# A nanobody against a Corynebacterium antiporter subunit, substitution by substitution

The most distinctive residue at this site is a lysine in a loop near the target's C-terminal end, which the starting nanobody surrounds with aromatic, amide and acidic side chains. The target is the putative monovalent cation/H+ antiporter subunit E from Corynebacterium, possibly just one domain of it.

Target sequence: MNALIYIPWLIKEIVVSSVSLAASALRPRTGFDPVVVAYPLRVSSQWQMFWFSTSITVTPGTLSLGFRAPVEPGAPTTLLVQAVHGSDQREVIEGLADMEARLAPSVKGQELELAENYYWRVK

Starting nanobody (VHH): QVQLQESGGGLVQAGGSLRLSCAASGSTDGINYMGWYRQAPGKQREFVAISEIGGTDYAGSVKGRFTISRDNAKNTVYLQMNSLEPEDTAVYYCNVDTLYGDYWGQGTQVTVSA

This is the structural model for those sequences.
């Protein structure tokens, strides 16, 4: 992680997400469709995992719920993430993948190992 | 908007060398890093090398054989590939990351014959 590059980007994401969440909260309905996703990590360093989880939680509208150990040797560690605007769970996954790649450019281009049951709705 | 022009690919025998270039033009203010990725037929695109403010990094499979360098005045990144092996055969893509966007070149073919 290069903090001089990543931190300004993260601040921008926090601002954009804050505005989006505020706009949704002013609507009579819609915009809130919570989902939990099982995000298969491409990073393996504890330091990278820490910063990724922290970045998610400080970004309004997403919350890191915890890590799940690999189901078998060689499988990815999974990070459970709740998103308040989860109407399209694929967009949630794509946003998380972008954040991970900006944190750790070496994983850019790797396909995510998504499970078939990678998401579930919260209410 | 950033435009990327890659060059330097081609056919080379195993043990040979090639040098790839990628020149960035357009709105080049705020480039965070420049790097190289490659995609072999039937495989996923994989990381090769990156040049950023903190230095350089390489994929384990190319470390010691490939060298990335950058000319900030020309917004150009180079990949010197030595001791090429048939396994290095792929399309090599230049990547430029900025605060607002991620940009990819068109790719240049590198073929290493046994």
């Amino acid at each position: 992680m290069n903090a001089l590059i990543y931190i300004p980007w993260l601040i921008k994401e926090i601002v954009v997400s804050s505005v989006s969440l505020a706009a949704s909260a002013l609507r009579p309905r819609t915009g809130f469709d919570p989902v939990v996703v099982a995000y298969p990590l491409r990073v393996s360093s504890q330091w990278q995992m820490f910063w990724f989880s922290t970045s998610i939680t400080v970004t309004p509208g997403t919350l890191s719920l915890g890590f799940r150990a690999p189901v078998e040797p060689g499988a990815p560690t999974t990070l459970l993430v709740q998103a308040v605007h989860g109407s399209d769970q694929r967009e949630v996954i794509e946003g998380l993948a972008d954040m991970e790649a900006r944190l750790a450019p070496s994983v850019k281009g790797q396909e995510l190992e998504l499970a078939e049951n990678y998401y579930w709705r919260v209410k | 908007q950033v435009q990327l022009q890659e060059s330097g690919g081609g056919l080379v025998q195993a043990g040979g060398s090639l040098r790839l270039s990628c020149a960035a033009s357009g709105s080049t203010d705020g480039i965070n890093y420049m790097g190289w990725y490659r995609q072999a037929p039937g495989k996923q695109r994989e990381f090769v090398a990156i040049s950023e403010i903190g230095g350089t990094d390489y994929a384990g499979s190319v470390k010691g054989r490939f060298t990335i360098s950058r000319d900030n005045a020309k917004n150009t990144v180079y990949l010197q590939m030595n001791s090429l092996e048939p396994e290095d055969t792929a399309v090599y893509y230049c990547n430029v990351d900025t605060l607002y966007g991620d940009y990819w070149g068109q790719g240049t073919q590198v073929t290493v014959s046994a």

Nothing here is measured in a lab: the structures are predicted, and each effect is judged by the prediction's interface score.

That lysine is the target's Lys108. The site also takes in the helical stretch around target Arg102 and Pro105, and the N-terminal helix carrying Ile5, Trp9 and Lys12. Numbering runs sequentially along each chain, without an antibody scheme. Each step alters the template, meaning the best design so far. Substituted residues always belong to the nanobody, and the residues they contact belong to the target.

## The pocket around target Lys108

Step 1 is N32I+N95W. Asn32 in CDR1 rests on Ile5, and Asn95 in CDR3 hydrogen-bonds to Lys108. The variant is inferior by the score, and the model cannot place it confidently. Tryptophan lacks the amide oxygen that accepts the lysine's hydrogen bond and may crowd the pocket, though Ile32 could also contribute.

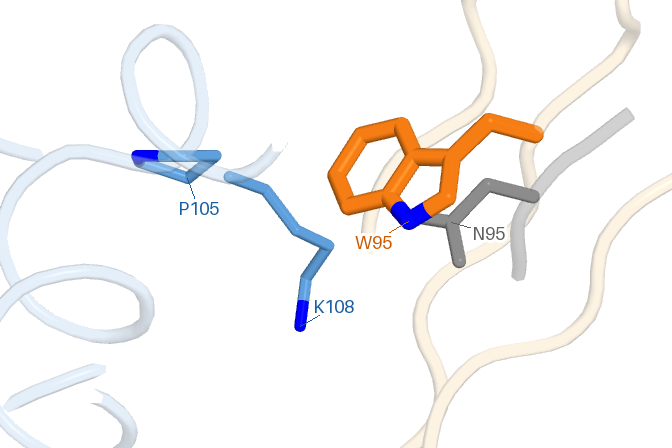
N95W beside target Pro105 and Lys108, with the old side chain gray, the new one orange and target residues blue. Throughout, dashed lines are the polar contacts of just the one model drawn; the text goes by what most predictions agree on, which may be fewer bonds.

Step 2, Y33R+N95I, replaces Tyr33 in CDR1, which lies against Pro105 and hydrogen-bonds to Lys108, along with that same Asn95. By the score it is inferior, again without a reliable pose. Plausibly, the lysine loses two polar partners and gets a like charge as a neighbor.

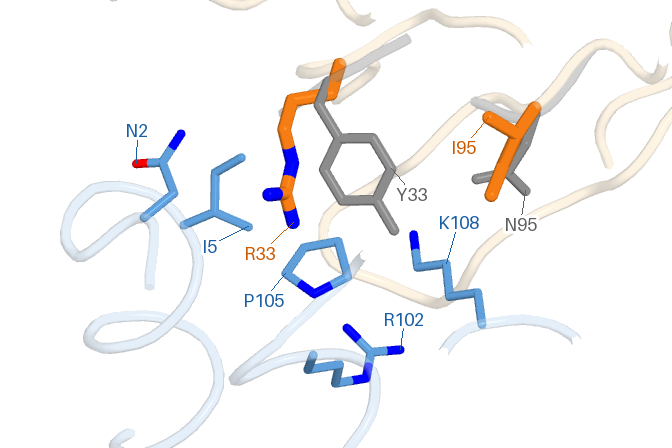
Y33R+N95I with target Ile5, Arg102, Pro105 and Lys108.

In step 3, Y100W+D102Q, both positions are in CDR3. Tyr100 only grazes target Arg102, while the nanobody's Asp102 leans on Lys108 and forms a salt bridge with it. The result is inferior, and its binding mode is uncertain. Glutamine gives up the charge pair and tryptophan adds bulk, but their effects cannot be separated here.

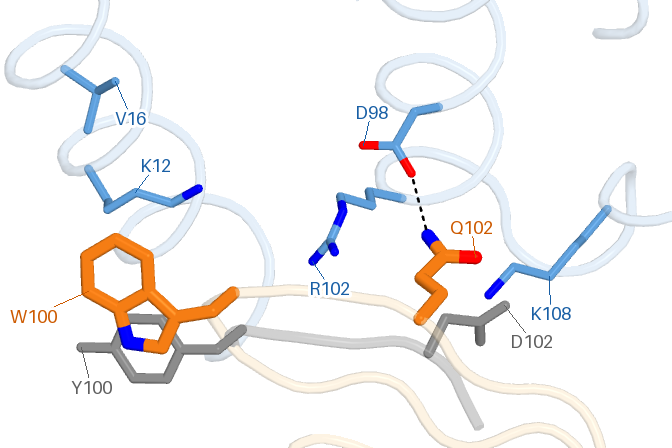
Y100W+D102Q with target Lys12, Val16, Arg102 and Lys108.

Step 4 combines N95W+D102W, removing Asn95's hydrogen bond and Asp102's salt bridge to Lys108. This too scores as inferior, with no dependable complex. Two indole rings are probably more than the space around the lysine can hold.

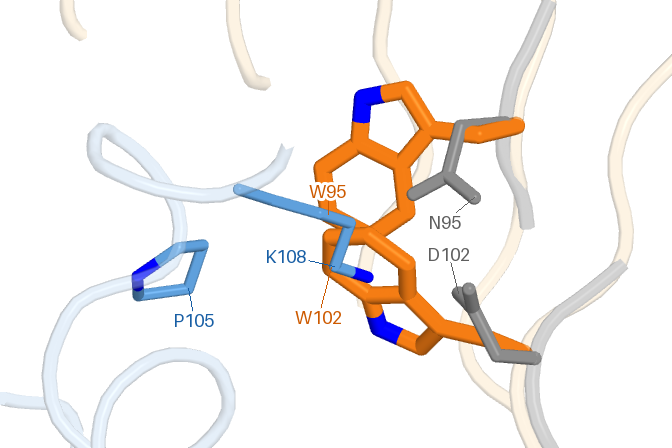
N95W+D102W laid onto the earlier design's pose, near target Pro105 and Lys108.

## CDR3 along target Arg102

Step 5 is T98V+L99G+G101P. The backbone of Thr98 hydrogen-bonds to target Arg102, Leu99 sits against Trp9, and Gly101 brushes the arginine. The score rates it inferior, and the pose is unresolved. Glycine loosens a backbone and proline constrains it, so the loop may change shape while also losing a hydroxyl and a hydrophobic contact.

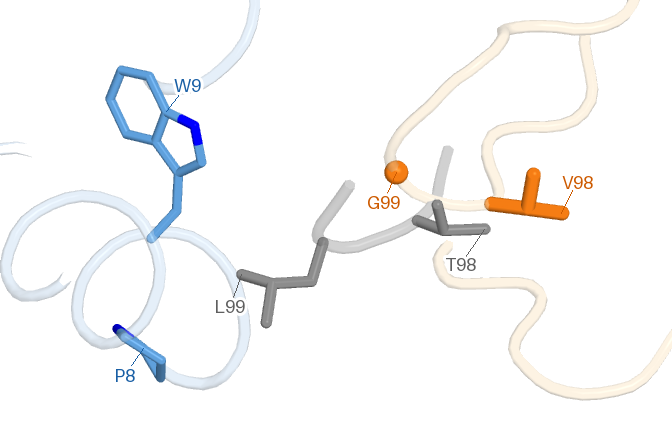
T98V and L99G near target Pro8 and Trp9.

Step 6, G101S+D102T, changes that lightly touching Gly101 and the Asp102 paired with Lys108. It is far superior by the score and becomes the template. The Ser101 backbone and Thr102 both hydrogen-bond to target Arg102. Elsewhere, nanobody Glu52 settles on Ile5, the Ile53 backbone bonds to Asn2, and Tyr100 reaches Lys12. These scattered gains suggest that the whole nanobody seats better, although neither substitution can claim the credit alone.

The Asp102 salt bridge is therefore dispensable in this context. Its loss alone is a doubtful explanation for steps 3 and 4, where the replacements are also larger than threonine.

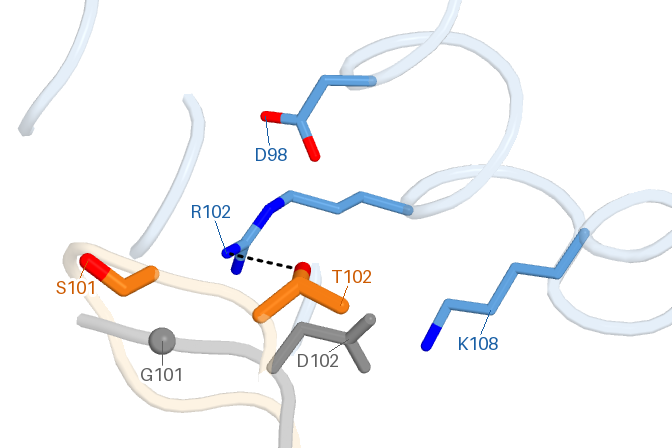
G101S+D102T with target Asp98, Arg102 and Lys108.

## The CDR loops and the target's N-terminal helix

Step 7 makes E52Y+T98R. Glu52 in CDR2 lies against Asn2 and Ile5, and Thr98 holds its backbone bond to target Arg102. The pair is far inferior, leaving no trustworthy pose. Tyrosine may be too bulky for the start of the helix, and the new arginine brings positive charge toward an already basic patch.

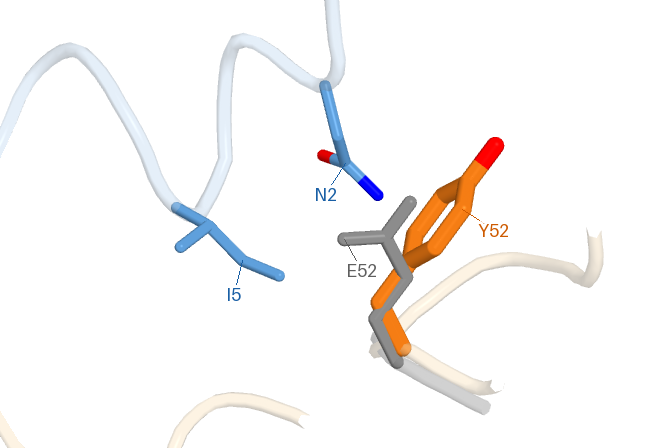
E52Y beside target Asn2 and Ile5.

Step 8 is I50L+Y100W. In this template Ile50 in CDR2 has no consistent target contact, and Tyr100 rests on Lys12. The score finds the variant superior, so both substitutions are carried forward. Leu50 just reaches Pro105, and Trp100 covers Val16 as well as Lys12. The larger ring probably buries more of the helix face, including the lysine's aliphatic stem, though the leucine may help too. Y100W also appears in step 3, so its outcome depends on the surrounding sequence.

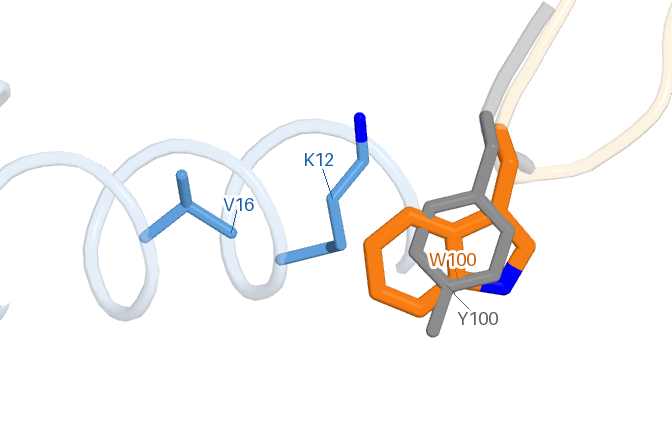
Y100W against target Lys12 and Val16.

Step 9, N32F+T98F, puts phenylalanines in place of Asn32, on Ile5, and Thr98, backbone-bonded to target Arg102. By the score it is far inferior. Phe32 touches both Ile5 and Pro8, and Phe98 keeps the backbone bond, but nanobody Ile53 loses its bond to Asn2. The rings may nudge the helix away from CDR2, so extra local contact need not mean a better overall fit.

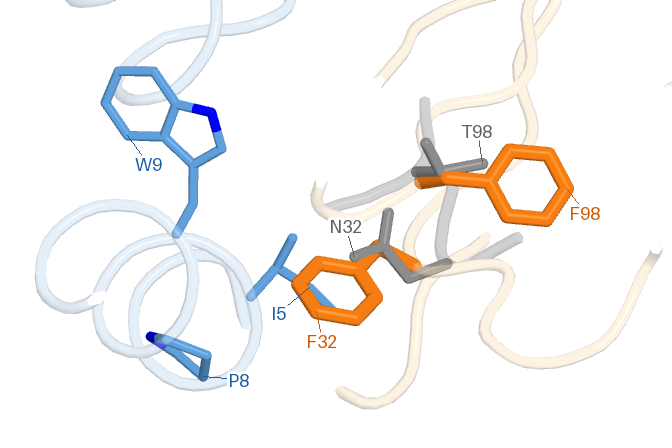
N32F+T98F near target Ile5, Pro8 and Trp9.

Step 10 is Y33D+L50M+N95K. Tyr33 lies on Pro105, Leu50 skims it, and Asn95 hydrogen-bonds to Lys108. The outcome is far inferior, with no convincing placement. A lysine facing a lysine is an obvious suspect, and aspartate is probably a poor cover for the nonpolar proline ring.

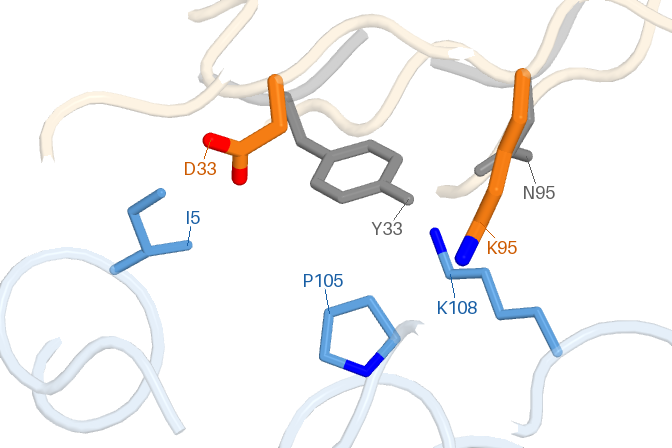
Y33D and N95K laid onto the earlier design's pose, with target Ile5, Pro105 and Lys108.

In step 11, I53E+T98A, the outgoing Ile53 in CDR2 contacts Leu4 and bonds to Asn2 through its backbone, while Thr98 bonds to target Arg102. This variant is also far inferior and cannot be positioned with confidence. Both hydrogen bonds use the backbone, so any side-chain effect on them would be indirect. With valine, arginine, phenylalanine and alanine all appearing in losing variants, threonine at nanobody position 98 may help shape CDR3.

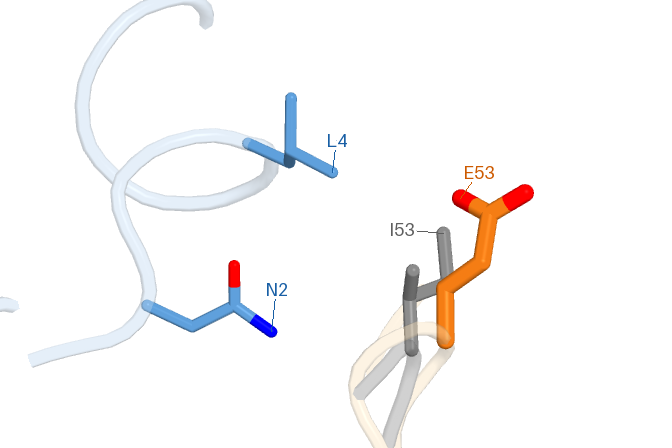
I53E beside target Asn2 and Leu4.

Step 12, I53K+G54R, changes Ile53 again, with its Asn2 and Leu4 contacts, plus Gly54, which is only just in reach of Asn2. It comes out far inferior by the score, and the pose is uncertain. The CDR2 turn may need glycine's flexibility, or two adjacent positive charges may sit badly near the target's amino terminus.

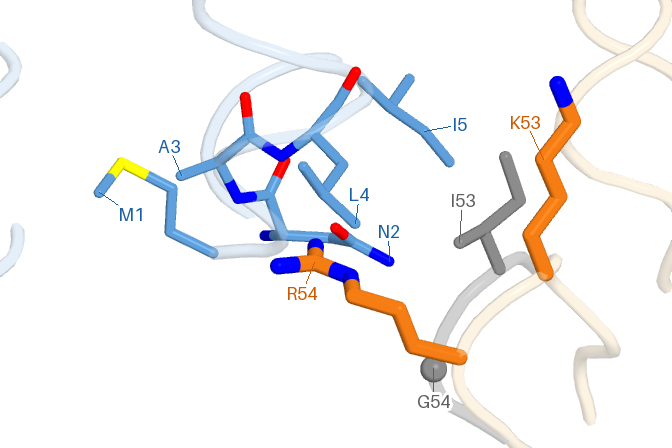
I53K+G54R laid onto the earlier design's pose, by target Met1 through Ile5.

## CDR1 and the tip of CDR3

Step 13 is N32Q+G54T+L99V. Asn32 rests on Ile5 and Gly54 grazes Asn2, while Leu99 now lies against Trp9 and Lys12, with a backbone bond to the latter. The variant scores as inferior.

Even so, Gln32 adds hydrogen bonds to the Ile5 backbone and target Arg102, Thr54 bonds to Asn2 and touches Leu4, and nanobody Tyr33 regains its bond to Lys108. Val99 makes backbone bonds to Trp9 and Lys12 but stops packing against Trp9, and Ile53 loses its Asn2 bond. Those losses may outweigh the gains, but the contacts give no clear explanation.

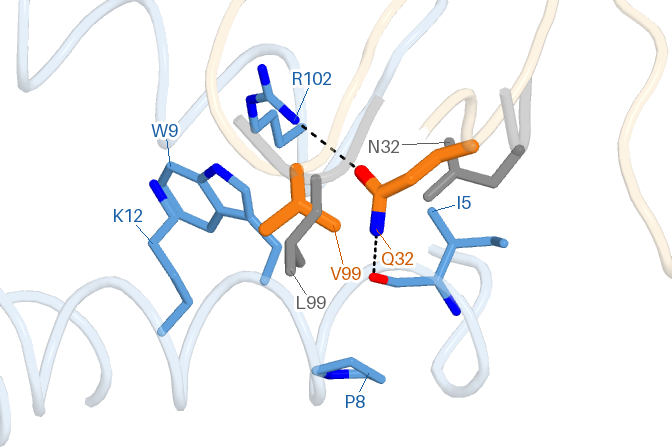
N32Q and L99V with target Ile5, Pro8, Trp9, Lys12 and Arg102.

Step 14, Y33V+L99D, swaps out Tyr33 on Pro105 and Leu99 on Trp9 and Lys12. The score is essentially unchanged, and the template stays. Val33 makes only a faint contact with Ile5, while Asp99 has backbone bonds to Trp9 and Lys12 without the leucine's packing. Both positions appear to have some latitude. A negative charge near Lys12 might offset the lost packing, though no salt bridge is seen.

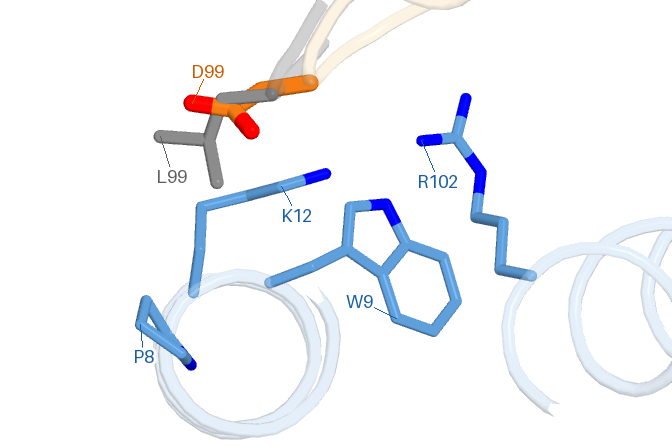
L99D with target Pro8, Trp9, Lys12 and Arg102.

Step 15 is N32D+S101G, altering Asn32 on Ile5 and reverting Ser101, whose backbone bonds to target Arg102. It is inferior by the score. Both contacts survive, and the only listed loss is framework Gln44's packing on target Gln110. Charge beside a hydrophobic residue or a floppier CDR3 could be responsible, but the contacts do not settle it.

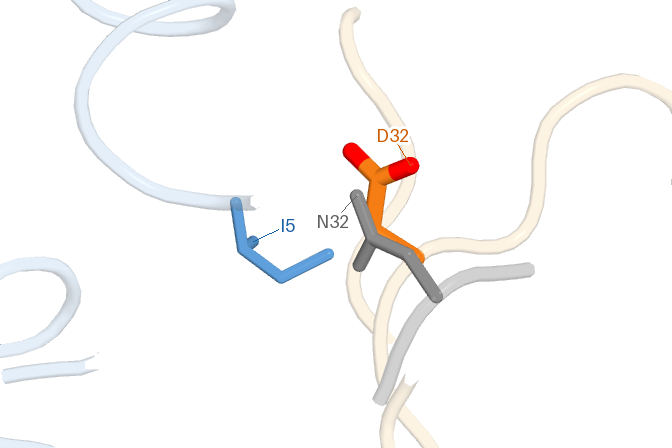
N32D next to target Ile5.

Step 16, N32D+Y33R, replaces the CDR1 neighbors that rest on Ile5 and Pro105, respectively. The score puts it far inferior, with no credible pose. Arg33 would lie near target Arg102 and Lys108, so repulsion is plausible. Still, the variant with Asp33 also loses its pose while the one with Val33 holds level, which hints that this position prefers to be uncharged.

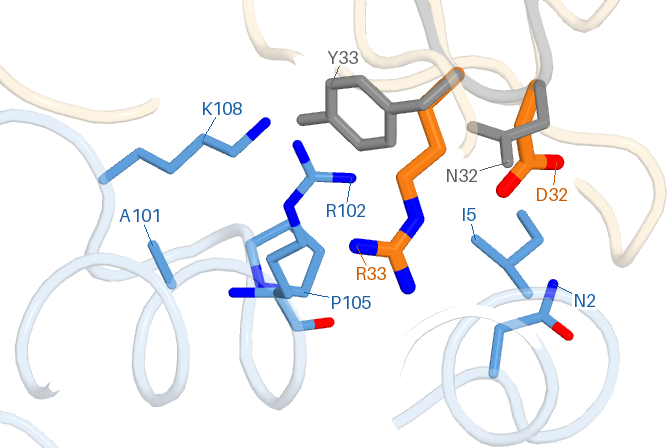
N32D+Y33R laid onto the earlier design's pose, with target Ile5, Arg102, Pro105 and Lys108.

Step 17 makes N32T+W100Q, where Asn32 touches Ile5 and Trp100 spans Lys12 and Val16. The result is inferior. Thr32 keeps the Ile5 contact, but Gln100 only skims Lys12 and target Arg102, and nanobody Leu99 no longer packs against Lys12. Losing the broad ring probably loosens the tip of CDR3, consistent with step 8, although Thr32 may share the blame.

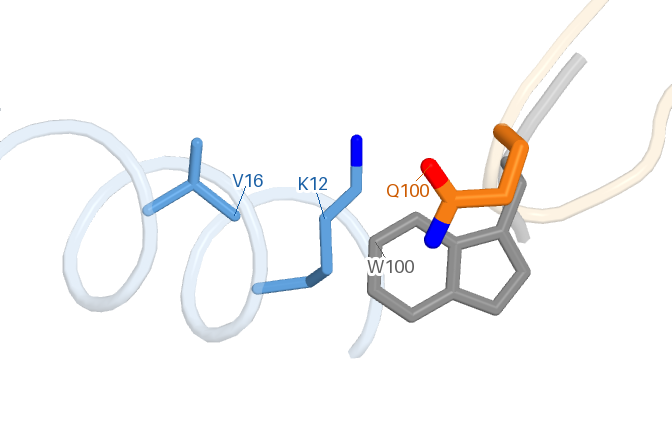
W100Q near target Lys12 and Val16.

Step 18 is Y33F+I53R+L99I. Tyr33 covers Pro105, Ile53 touches Leu4 and backbone-bonds to Asn2, and Leu99 lies on Trp9 and Lys12 with a backbone bond to Lys12. This one is superior by the score and becomes the template.

Phe33 keeps the proline contact without a hydroxyl, and Arg53 keeps the Asn2 bond while giving up Leu4. Ile99 both packs against and backbone-bonds to Trp9 and Lys12. That combination, which Val99 and Asp99 only partly achieve, may explain the gain, but no substitution is isolated. Since arginine is accepted at position 53, a charge there is unlikely to explain steps 11 and 12 by itself.

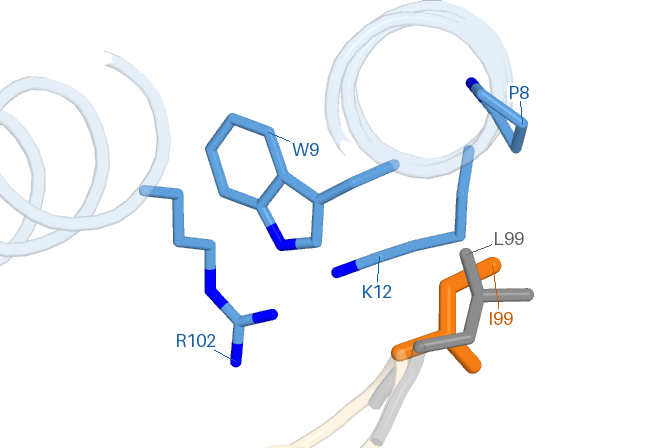
L99I with target Pro8, Trp9, Lys12 and Arg102.

## What the target wants from a binder

The best design overall is the step 18 template, carrying Y33F+I50L+I53R+L99I+Y100W+G101S+D102T. It is far superior to the start by the score and has a confidently predicted interface, though real binding remains unknown.

Final sequence: QVQLQESGGGLVQAGGSLRLSCAASGSTDGINFMGWYRQAPGKQREFVALSERGGTDYAGSVKGRFTISRDNAKNTVYLQMNSLEPEDTAVYYCNVDTIWSTYWGQGTQVTVSA

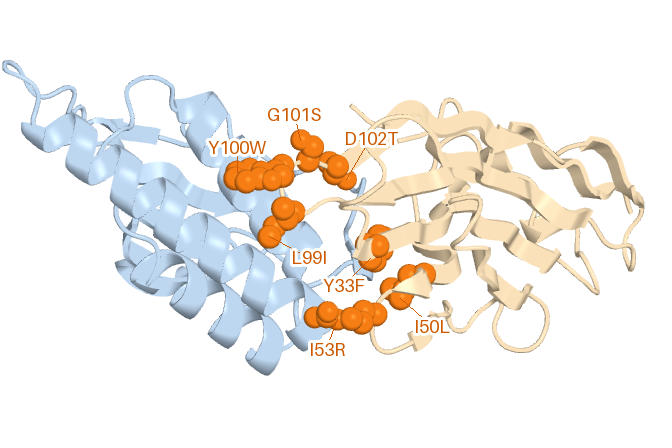
The whole final complex, with the target pale blue, the nanobody pale orange and side chains that differ from the start as orange spheres.

Around target Lys108, the predictions favor a compact polar pocket with aromatic walls. Nanobody Asn95 supplies a hydrogen bond, Asp97 a salt bridge, and framework Tyr37 and Trp104 the packing, although only Asn95 is tested by substitution. Over target Pro105 they favor uncharged, hydrophobic residues such as Phe33 and Leu50.

Target Arg102 is held by the CDR3 backbone, with small hydroxyl-bearing residues favored at nanobody positions 98, 101 and 102. On the N-terminal helix, the preferred arrangement is Ile99 against Trp9 and Lys12, a broad Trp100 across Lys12 and Val16, and Asn32 on Ile5. In CDR2 it keeps Glu52 and the position 53 backbone bonded to target Asn2, with Gly54 alongside.

The predictions argue against bulk or positive charge at nanobody position 95, charge at 33, large residues at 102, and replacing Asn32, Gly54 or Thr98. Because every step changes several residues, these are recurring patterns rather than isolated effects. Above all, avoid adding local contacts at the expense of the backbone hydrogen bonds that appear to seat the loops.